# A nanobody against an anti-sigma factor antagonist

A histidine, paired with a second one and flanked by leucines and arginines, marks a helical site on an anti-sigma factor antagonist from Actinomycetes. This protein is the target, and the binder is a nanobody. All structures and binding outcomes here are computed, with no experimental measurement behind them.

Target sequence: MRIERSTRGTVLVVALRGELDGAVASEVHDELDGLVAGGGGGVALDLGGMTYVSSAGLRFLLLVHHHARRRGVRLALAGVRPDVHEVMAATGFIDAFVVADSVDDAVEALVR

Starting binder: QVQLQESGGGLVQAGGSLRLSCAASGSLRGLVFMGWYRQAPGKEREFVATIFSVGTTFYADSVKGRFTISRDNAKNTVYLQMNSLKPEDTAVYYCAVELRESGRYAFPTEYWGQGTQVTVSS

Backbone model:
């Protein structure tokens, strides 16, 4: 799992690339949580490169969501692949998030 | 408007059990999840457990295996069964509900209860 960051105006874009499982989640927890806390204009999570997510990976994303909400940071997901979307939908997880087709759309939702 | 009422807190010895309840009143249209959070003195409020509208549950590592979240849909009530309690579990426990209006880009809204104190003595 790699984390890449960039900015689009006031929005922090954080790309997750690879597989998100419990072992990987614990490795990247502090980095992603710290990035989300710093996203004053909102955070777009670019999941277009996320090829797999486990139950532990979903729990991790929920913790990030919770931390963002507690800090007043808006969070949107972008580019969720169809098979990953299916897992998120089956668990009810997808309903907690604004989900956009692209990073551009996610940024637009966050600044609106 | 949603209003949340917690109950079931109290003083208990280490190793004991408590069951928290949270009754929700008002409209739960758009319910995403119900959950429990806690705040110890001098610390930030932290996640404990959630139950999604479809029944999926998630737990913080610190409580996994000891706490169980459940929901009674007919009563719009969420429960937290807390077993094997430790002094570190001492905190104010808050019930929370997250609702989301329909719409592709609607962001969610949180509603919170007033909290119930749990004190675990050694």
């Amino acid at each position: 799992m790699r984390i890449e960051r960039s900015t689009r105006g006031t929005v922090l874009v954080v790309a997750l690339r690879g597989e998100l499982d419990g072992a990987v989640a614990s490795e990247v927890h502090d980095e992603l949580d710290g990035l989300v806390a710093g996203g004053g204009g909102g955070v777009a999570l670019d999941l277009g490169g996320m090829t797999y997510v486990s139950s532990a990976g979903l729990r991790f994303l929920l913790l990030v969501h919770h931390h963002a909400r507690r800090r007043g940071v808006r969070l949107a997901l972008a580019g969720v692949r169809p098979d990953v979307h299916e897992v998120m939908a089956a668990t009810g997880f997808i309903d907690a998030f604004v989900v956009a087709d692209s990073v551009d759309d996610a940024v637009e939702a966050l600044v609106r | 408007q949603v209003q949340l009422q917690e109950s079931g807190g109290g003083l208990v010895q280490a190793g004991g059990s408590l069951r928290l309840s949270c009754a929700a009143s008002g409209s739960l249209r758009g319910l995403v999840f119900m959950g429990w959070y806690r705040q110890a003195p001098g610390k930030e409020r932290e996640f404990v457990a959630t139950i999604f509208s479809v029944g999926t549950t998630f737990y913080a590592d610190s409580v996994k295996g000891r706490f169980t979240i459940s929901r009674d849909n007919a009563k719009n009530t969420v429960y937290l069964q807390m077993n094997s309690l430790k002094p570190e579990d001492t905190a104010v426990y808050y019930c929370a509900v997250e609702l989301r209006e329909s719409g592709r880009y609607a962001f969610p809204t949180e509603y919170w209860g007033q909290g119930t104190q749990v004190t675990v003595s050694s």

Numbering runs sequentially along each chain, not by an antibody scheme. Each design is compared with the baseline, the best design so far.

## The CDR2 face

The binder's T50, in CDR2, rests against target L62. Does T50R increase predicted binding, decrease it or leave it unchanged?

It decreases it, and the baseline stays. Arginine only grazes L62, and binder F47 loses target L63, although binder E98 and E110 gain salt bridges to target R69. A long, charged side chain probably suits this leucine surface poorly.

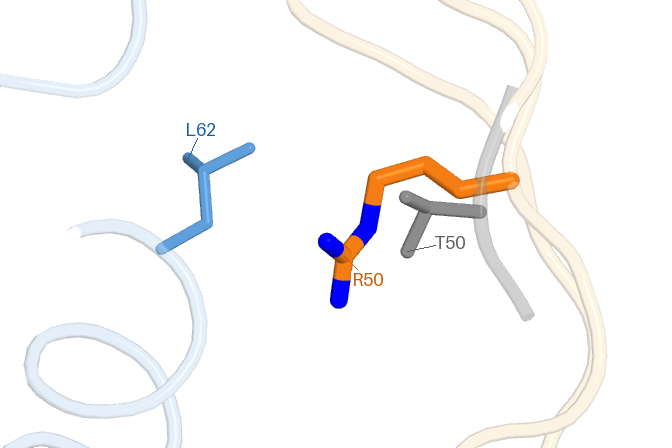
T50R beside target L62, with the old side chain in gray, the new one in orange and the target in blue. Each close-up shows one of several predicted models, with close polar atoms joined by dashes; the text follows the consensus of the predictions, so the two can differ.

The binder's Y59, also in CDR2, only brushes target R59. Is Y59R predicted to bind more tightly or more loosely?

Neither; it is about level, and is not adopted. The arginine is just as marginal a contact, which may be why the like charge costs little.

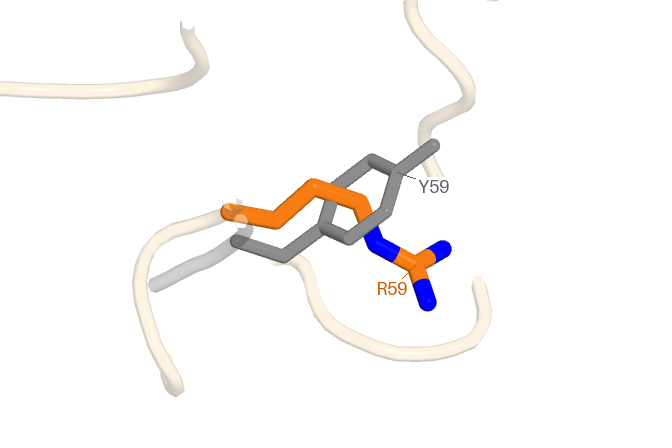
Y59R, with no target residue near enough to be drawn.

## CDR3 and its surroundings

The next design pairs S53K with Y105L. Binder S53, in CDR2, has no lasting contact, while Y105, in CDR3, lies against target V98, A100 and A109. Is the pair predicted to bind worse than the baseline?

No, better, and both substitutions enter the baseline. K53 still has no steady partner, L105 covers the same three residues, and binder E98 and E110 gain salt bridges to target R69. Leucine may fit this small nonpolar patch more neatly, but this design cannot separate the two changes.

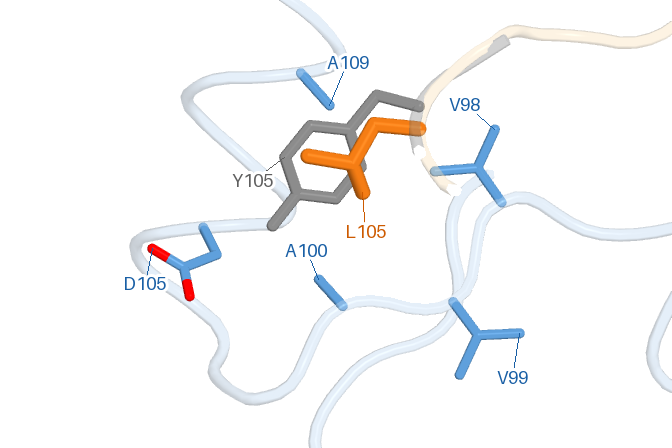
Y105L among target V98, V99, A100, D105 and A109.

The binder's R100 hydrogen-bonds to the backbone of target D95 and F97. Does R100K affect modelled binding?

It doesn't appear to, so arginine stays. Lysine keeps only the bond to F97, suggesting that the one to D95 is dispensable.

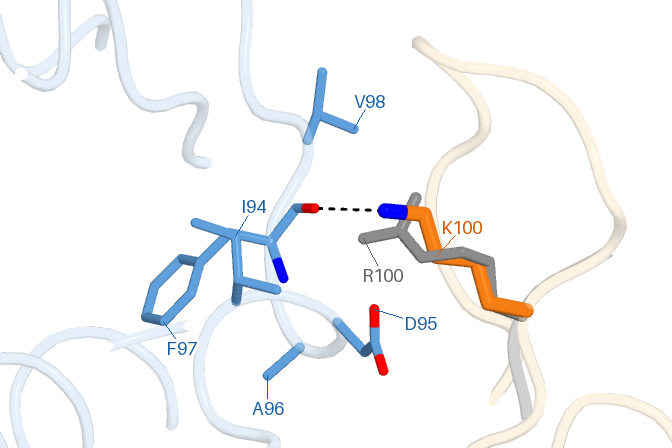
R100K beside the target stretch from I94 to V98.

The binder's F107 nestles against target R74, V98, A109 and L110. On predicted binding, is F107W one to keep or toss?

Either; binding is about the same, and phenylalanine stays. Tryptophan holds those contacts and adds target L75. The patch seems to accommodate a larger ring without rewarding it.

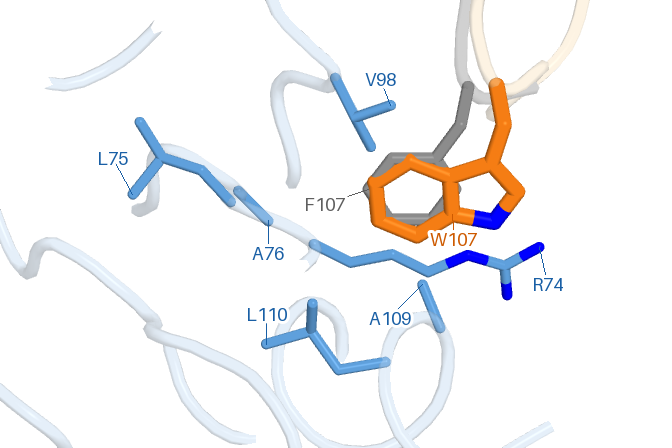
F107W among target R74, L75, A76, V98, A109 and L110.

The binder's E98 hydrogen-bonds to target H65 and forms a salt bridge with target R69. Is the predicted effect of E98V an increase in binding, a decrease or no change?

A large decrease, so E98 stays. Valine finds no steady partner. Binder F33, Y37 and F47 lose contacts with target H66, while new ones form around target R59 and L62. The carboxylate likely helps hold the binder in register on this helix.

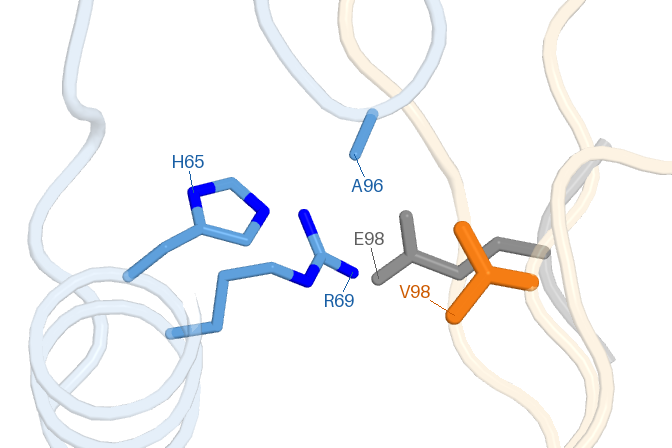
E98V near target H65, R69 and A96.

In the current baseline, binder R104 only skims target V98 and V99. Should we expect R104T to bind more tightly or more loosely?

More tightly, by prediction, and T104 joins the baseline. Threonine makes no steady contact itself, but binder Y37 now lies against target R70 and hydrogen-bonds to it, and the backbone of binder Y59 bonds to target R59. The benefit seems indirect, perhaps from shedding a long, underused side chain.

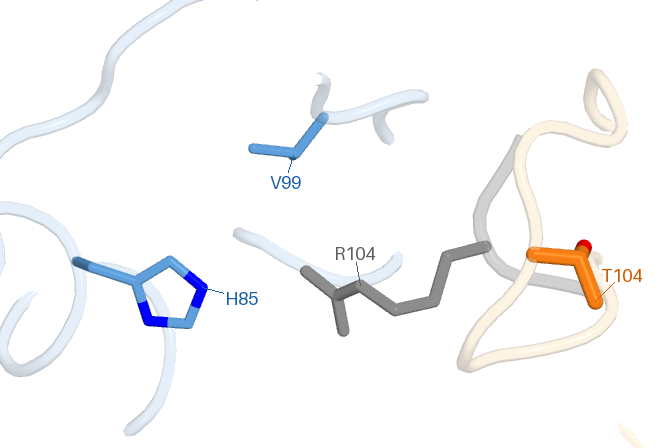
R104T with target H85 and V99.

The binder's L105 sits on target V98, A100 and A109. Is L105Y, which restores the starting residue, predicted to bind worse?

Yes, worse, so leucine stays. Tyrosine touches the same residues, but binder Y37 loses target R70 and binder E98 loses its salt bridge to target R69. This single substitution supports a preference for leucine, possibly because the bulkier ring disturbs the seating elsewhere.

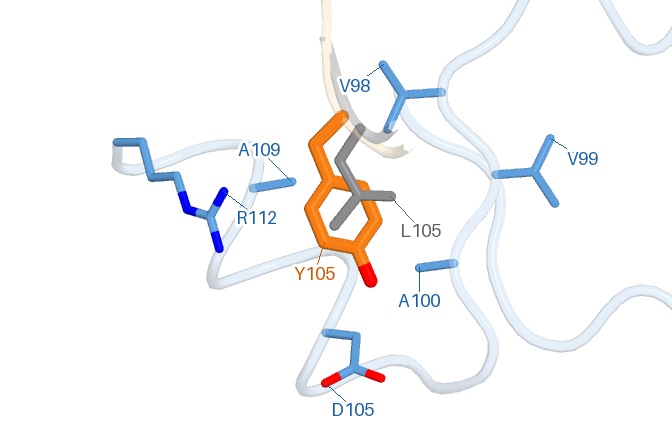
L105Y near target V98, V99, A100, D105, A109 and R112.

Binder F107 still covers target R74, V98, A109 and L110. Does F107N change computed binding?

It seems to: binding weakens greatly, and the design is dropped. Asparagine only grazes target R69, R74 and V98, and the bonds from binder Y37 and Y59 to target R70 and R59 disappear. A small polar group probably cannot replace a ring on this largely nonpolar patch.

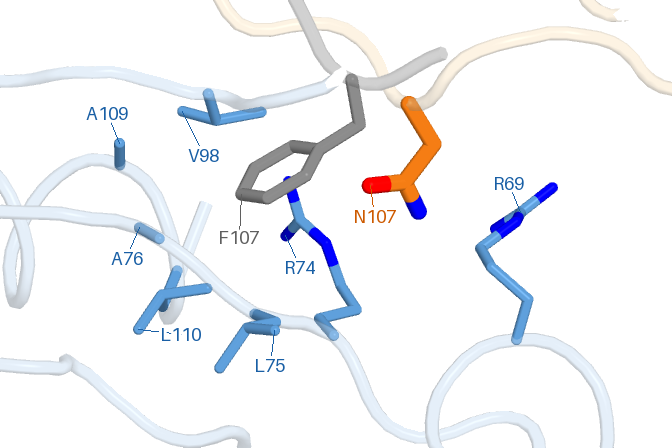
F107N facing target R69, R74, L75, V98, A109 and L110.

The binder's P108 hydrogen-bonds through its backbone to target R69. Going by the prediction, do we keep or toss P108Y?

Toss; it fares far worse. The model cannot place this binder reliably, so there are no new contacts to interpret. Proline may shape CDR3, or tyrosine may simply be too large here.

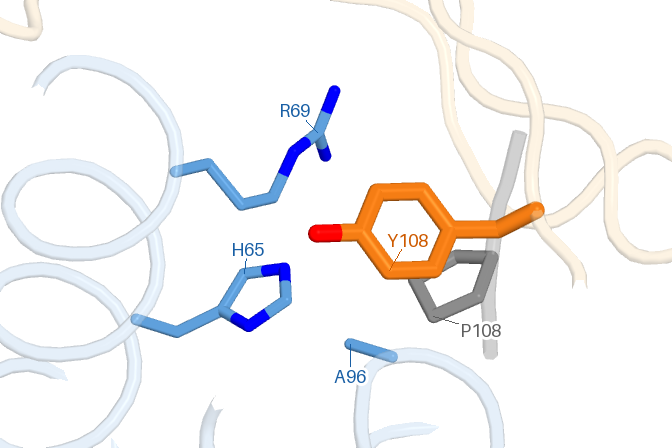
P108Y with target H65, R69 and A96.

## Aromatic residues across the interface

F33R and F52H come together. Binder F33, in CDR1, leans on target H66, and F52, in CDR2, on target L62, G92 and F93. Does predicted binding rise, fall or hold?

It falls sharply, and neither is kept. No trustworthy arrangement of the complex emerges. Making two nonpolar contacts polar is a plausible cause, but neither substitution can be blamed alone.

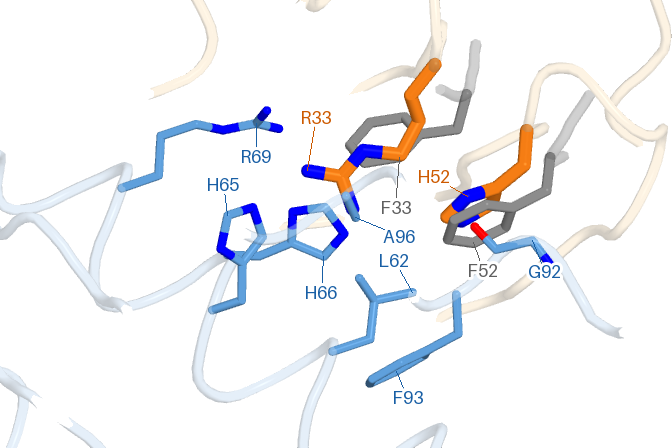
F33R and F52H near target L62, H65, H66, R69, G92 and F93.

F107W returns, now in a baseline carrying T104, where F107 still meets target R74, V98, A109 and L110. Is modelled binding tighter or looser?

Neither, once more, and F107 remains. Tryptophan again adds target L75, reinforcing the impression that either large ring serves.

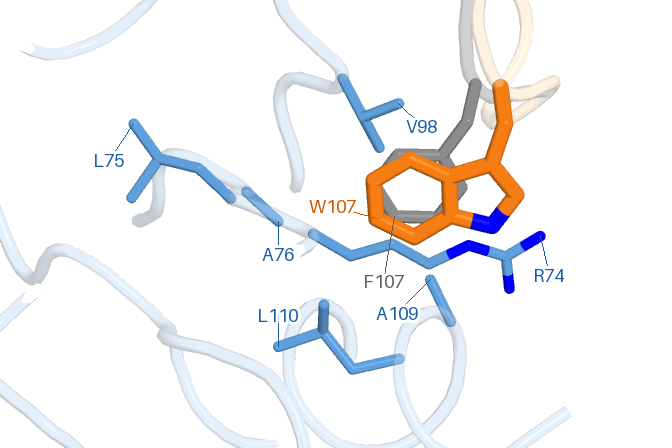
F107W against target R74, L75, A76, V98, A109 and L110.

Binder F52 lies on target L62, G92 and F93. Is F52Y, which adds a hydroxyl, predicted to bind worse?

No, better, and it becomes the baseline. The binder shifts, and Y52 contacts target L62, H65, H66 and A96, hydrogen-bonding to H65 and the backbone of H66. Binder F33 moves from target H66 to R69, binder F47 reaches target R70, and binder K53 forms a salt bridge with target D95. Some contacts go, including binder Y37's bond to H66. Tyrosine likely succeeds by adding hydrogen bonds while keeping a ring for packing.

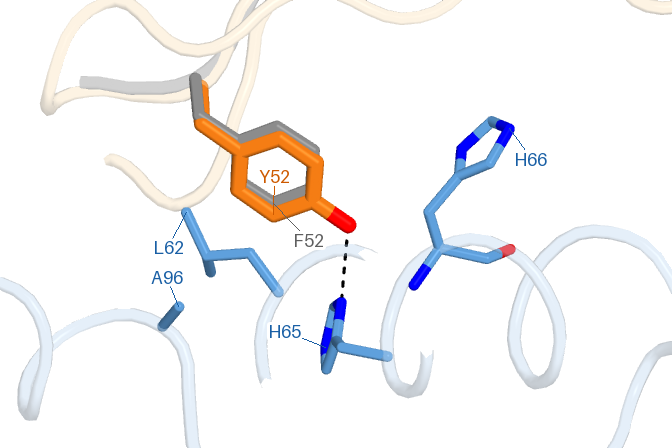
F52Y among target L62, H65, H66 and A96, with the old binder overlaid on the new pose.

## Contacts spanning the CDRs

F58V is paired with R100Q. Binder F58, in CDR2, now spans target L62, L63 and H66, while R100 bonds to the backbone of target F97 and rests on V98. Does the pair affect predicted binding?

It does: binding weakens greatly, and the baseline holds. Glutamine keeps both contacts, but valine misses L62. Binder F33 also loses target R69, and binder L105 loses target V98. Reduced coverage of the helix is a plausible cause, though the lost charge may matter too.

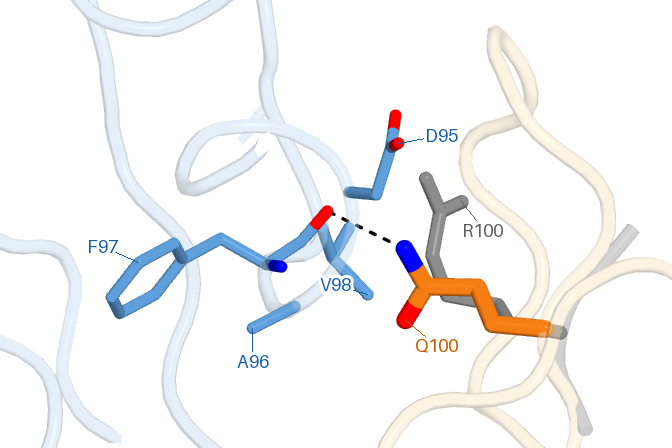
R100Q beside target D95, A96, F97 and V98.

V32L comes with F107V. Binder V32, in CDR1, touches target A96, and F107 covers target R74, L75, V98, A109 and L110. Keep or toss, on computed binding?

Toss; it is much worse. Leucine only brushes D95 and A96, and valine barely reaches R74. Binder Y37 and Y52 lose hydrogen bonds to target R70 and H66, respectively. The result echoes F107N, although V32L may share the responsibility.

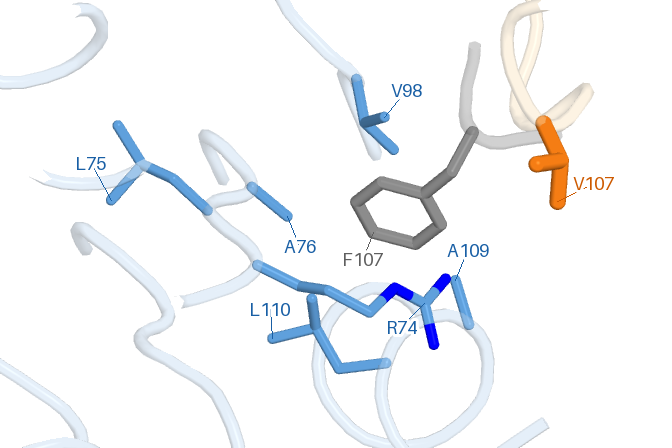
F107V facing target R74, L75, A76, V98, A109 and L110.

F58I is combined with E98T. Binder F58 lies across target L62, L63 and H66, and E98 rests against target R69 in a salt bridge. Is predicted binding increased, decreased or unchanged?

Greatly decreased, so both are discarded. The binder shifts: isoleucine contacts target R59, L62 and L63, and threonine offers R69 only a hydrogen bond. Binder F33 and Y37 regain target H66, but Y52 loses target H65 and F47 loses target R70. Losing either the ring or the charge could explain this.

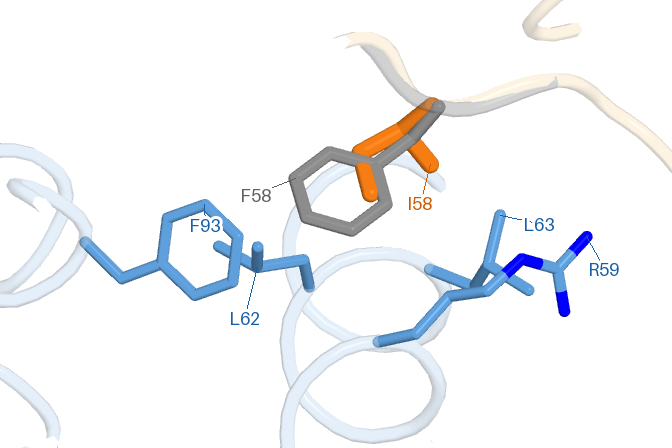
F58I near target R59, L62, L63 and F93, with the old binder overlaid on the new pose.

## The whole interface

The best design carries F52Y, S53K, R104T and Y105L. It is predicted to bind far better than the starting nanobody, with a confidently modelled interface.

Final binder: QVQLQESGGGLVQAGGSLRLSCAASGSLRGLVFMGWYRQAPGKEREFVATIYKVGTTFYADSVKGRFTISRDNAKNTVYLQMNSLKPEDTAVYYCAVELRESGTLAFPTEYWGQGTQVTVSS

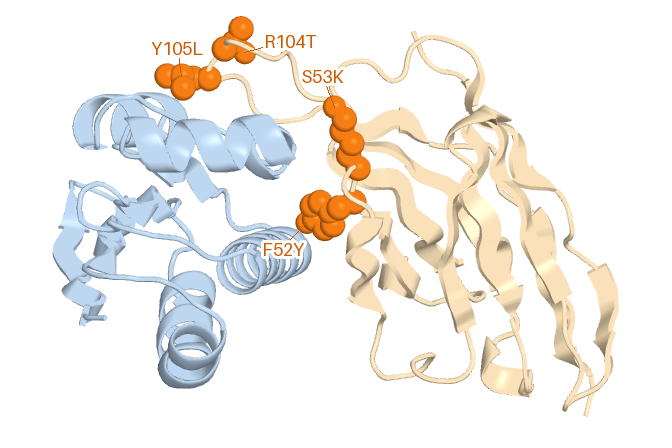
The final complex, with the target in pale blue, the binder in pale orange and the changed side chains as orange spheres.

Along the target helix from L62 to R70, the predictions favor aromatic binder residues, notably tyrosine at 52, which both packs and hydrogen-bonds. They also favor an acid at binder position 98, facing target R69. Phenylalanines at binder positions 33 and 58 look worth retaining, though each was changed only alongside another residue.

On the target patch around V98, A109 and L110, the predictions favor a large ring at binder position 107 and leucine over tyrosine at 105. Binder position 100 accepts arginine or lysine for bonding to the target backbone, and 104 does better with threonine than arginine. In the binder, they argue against arginine at 50, tyrosine in place of P108, an uncharged residue at 98 and a small side chain at 107.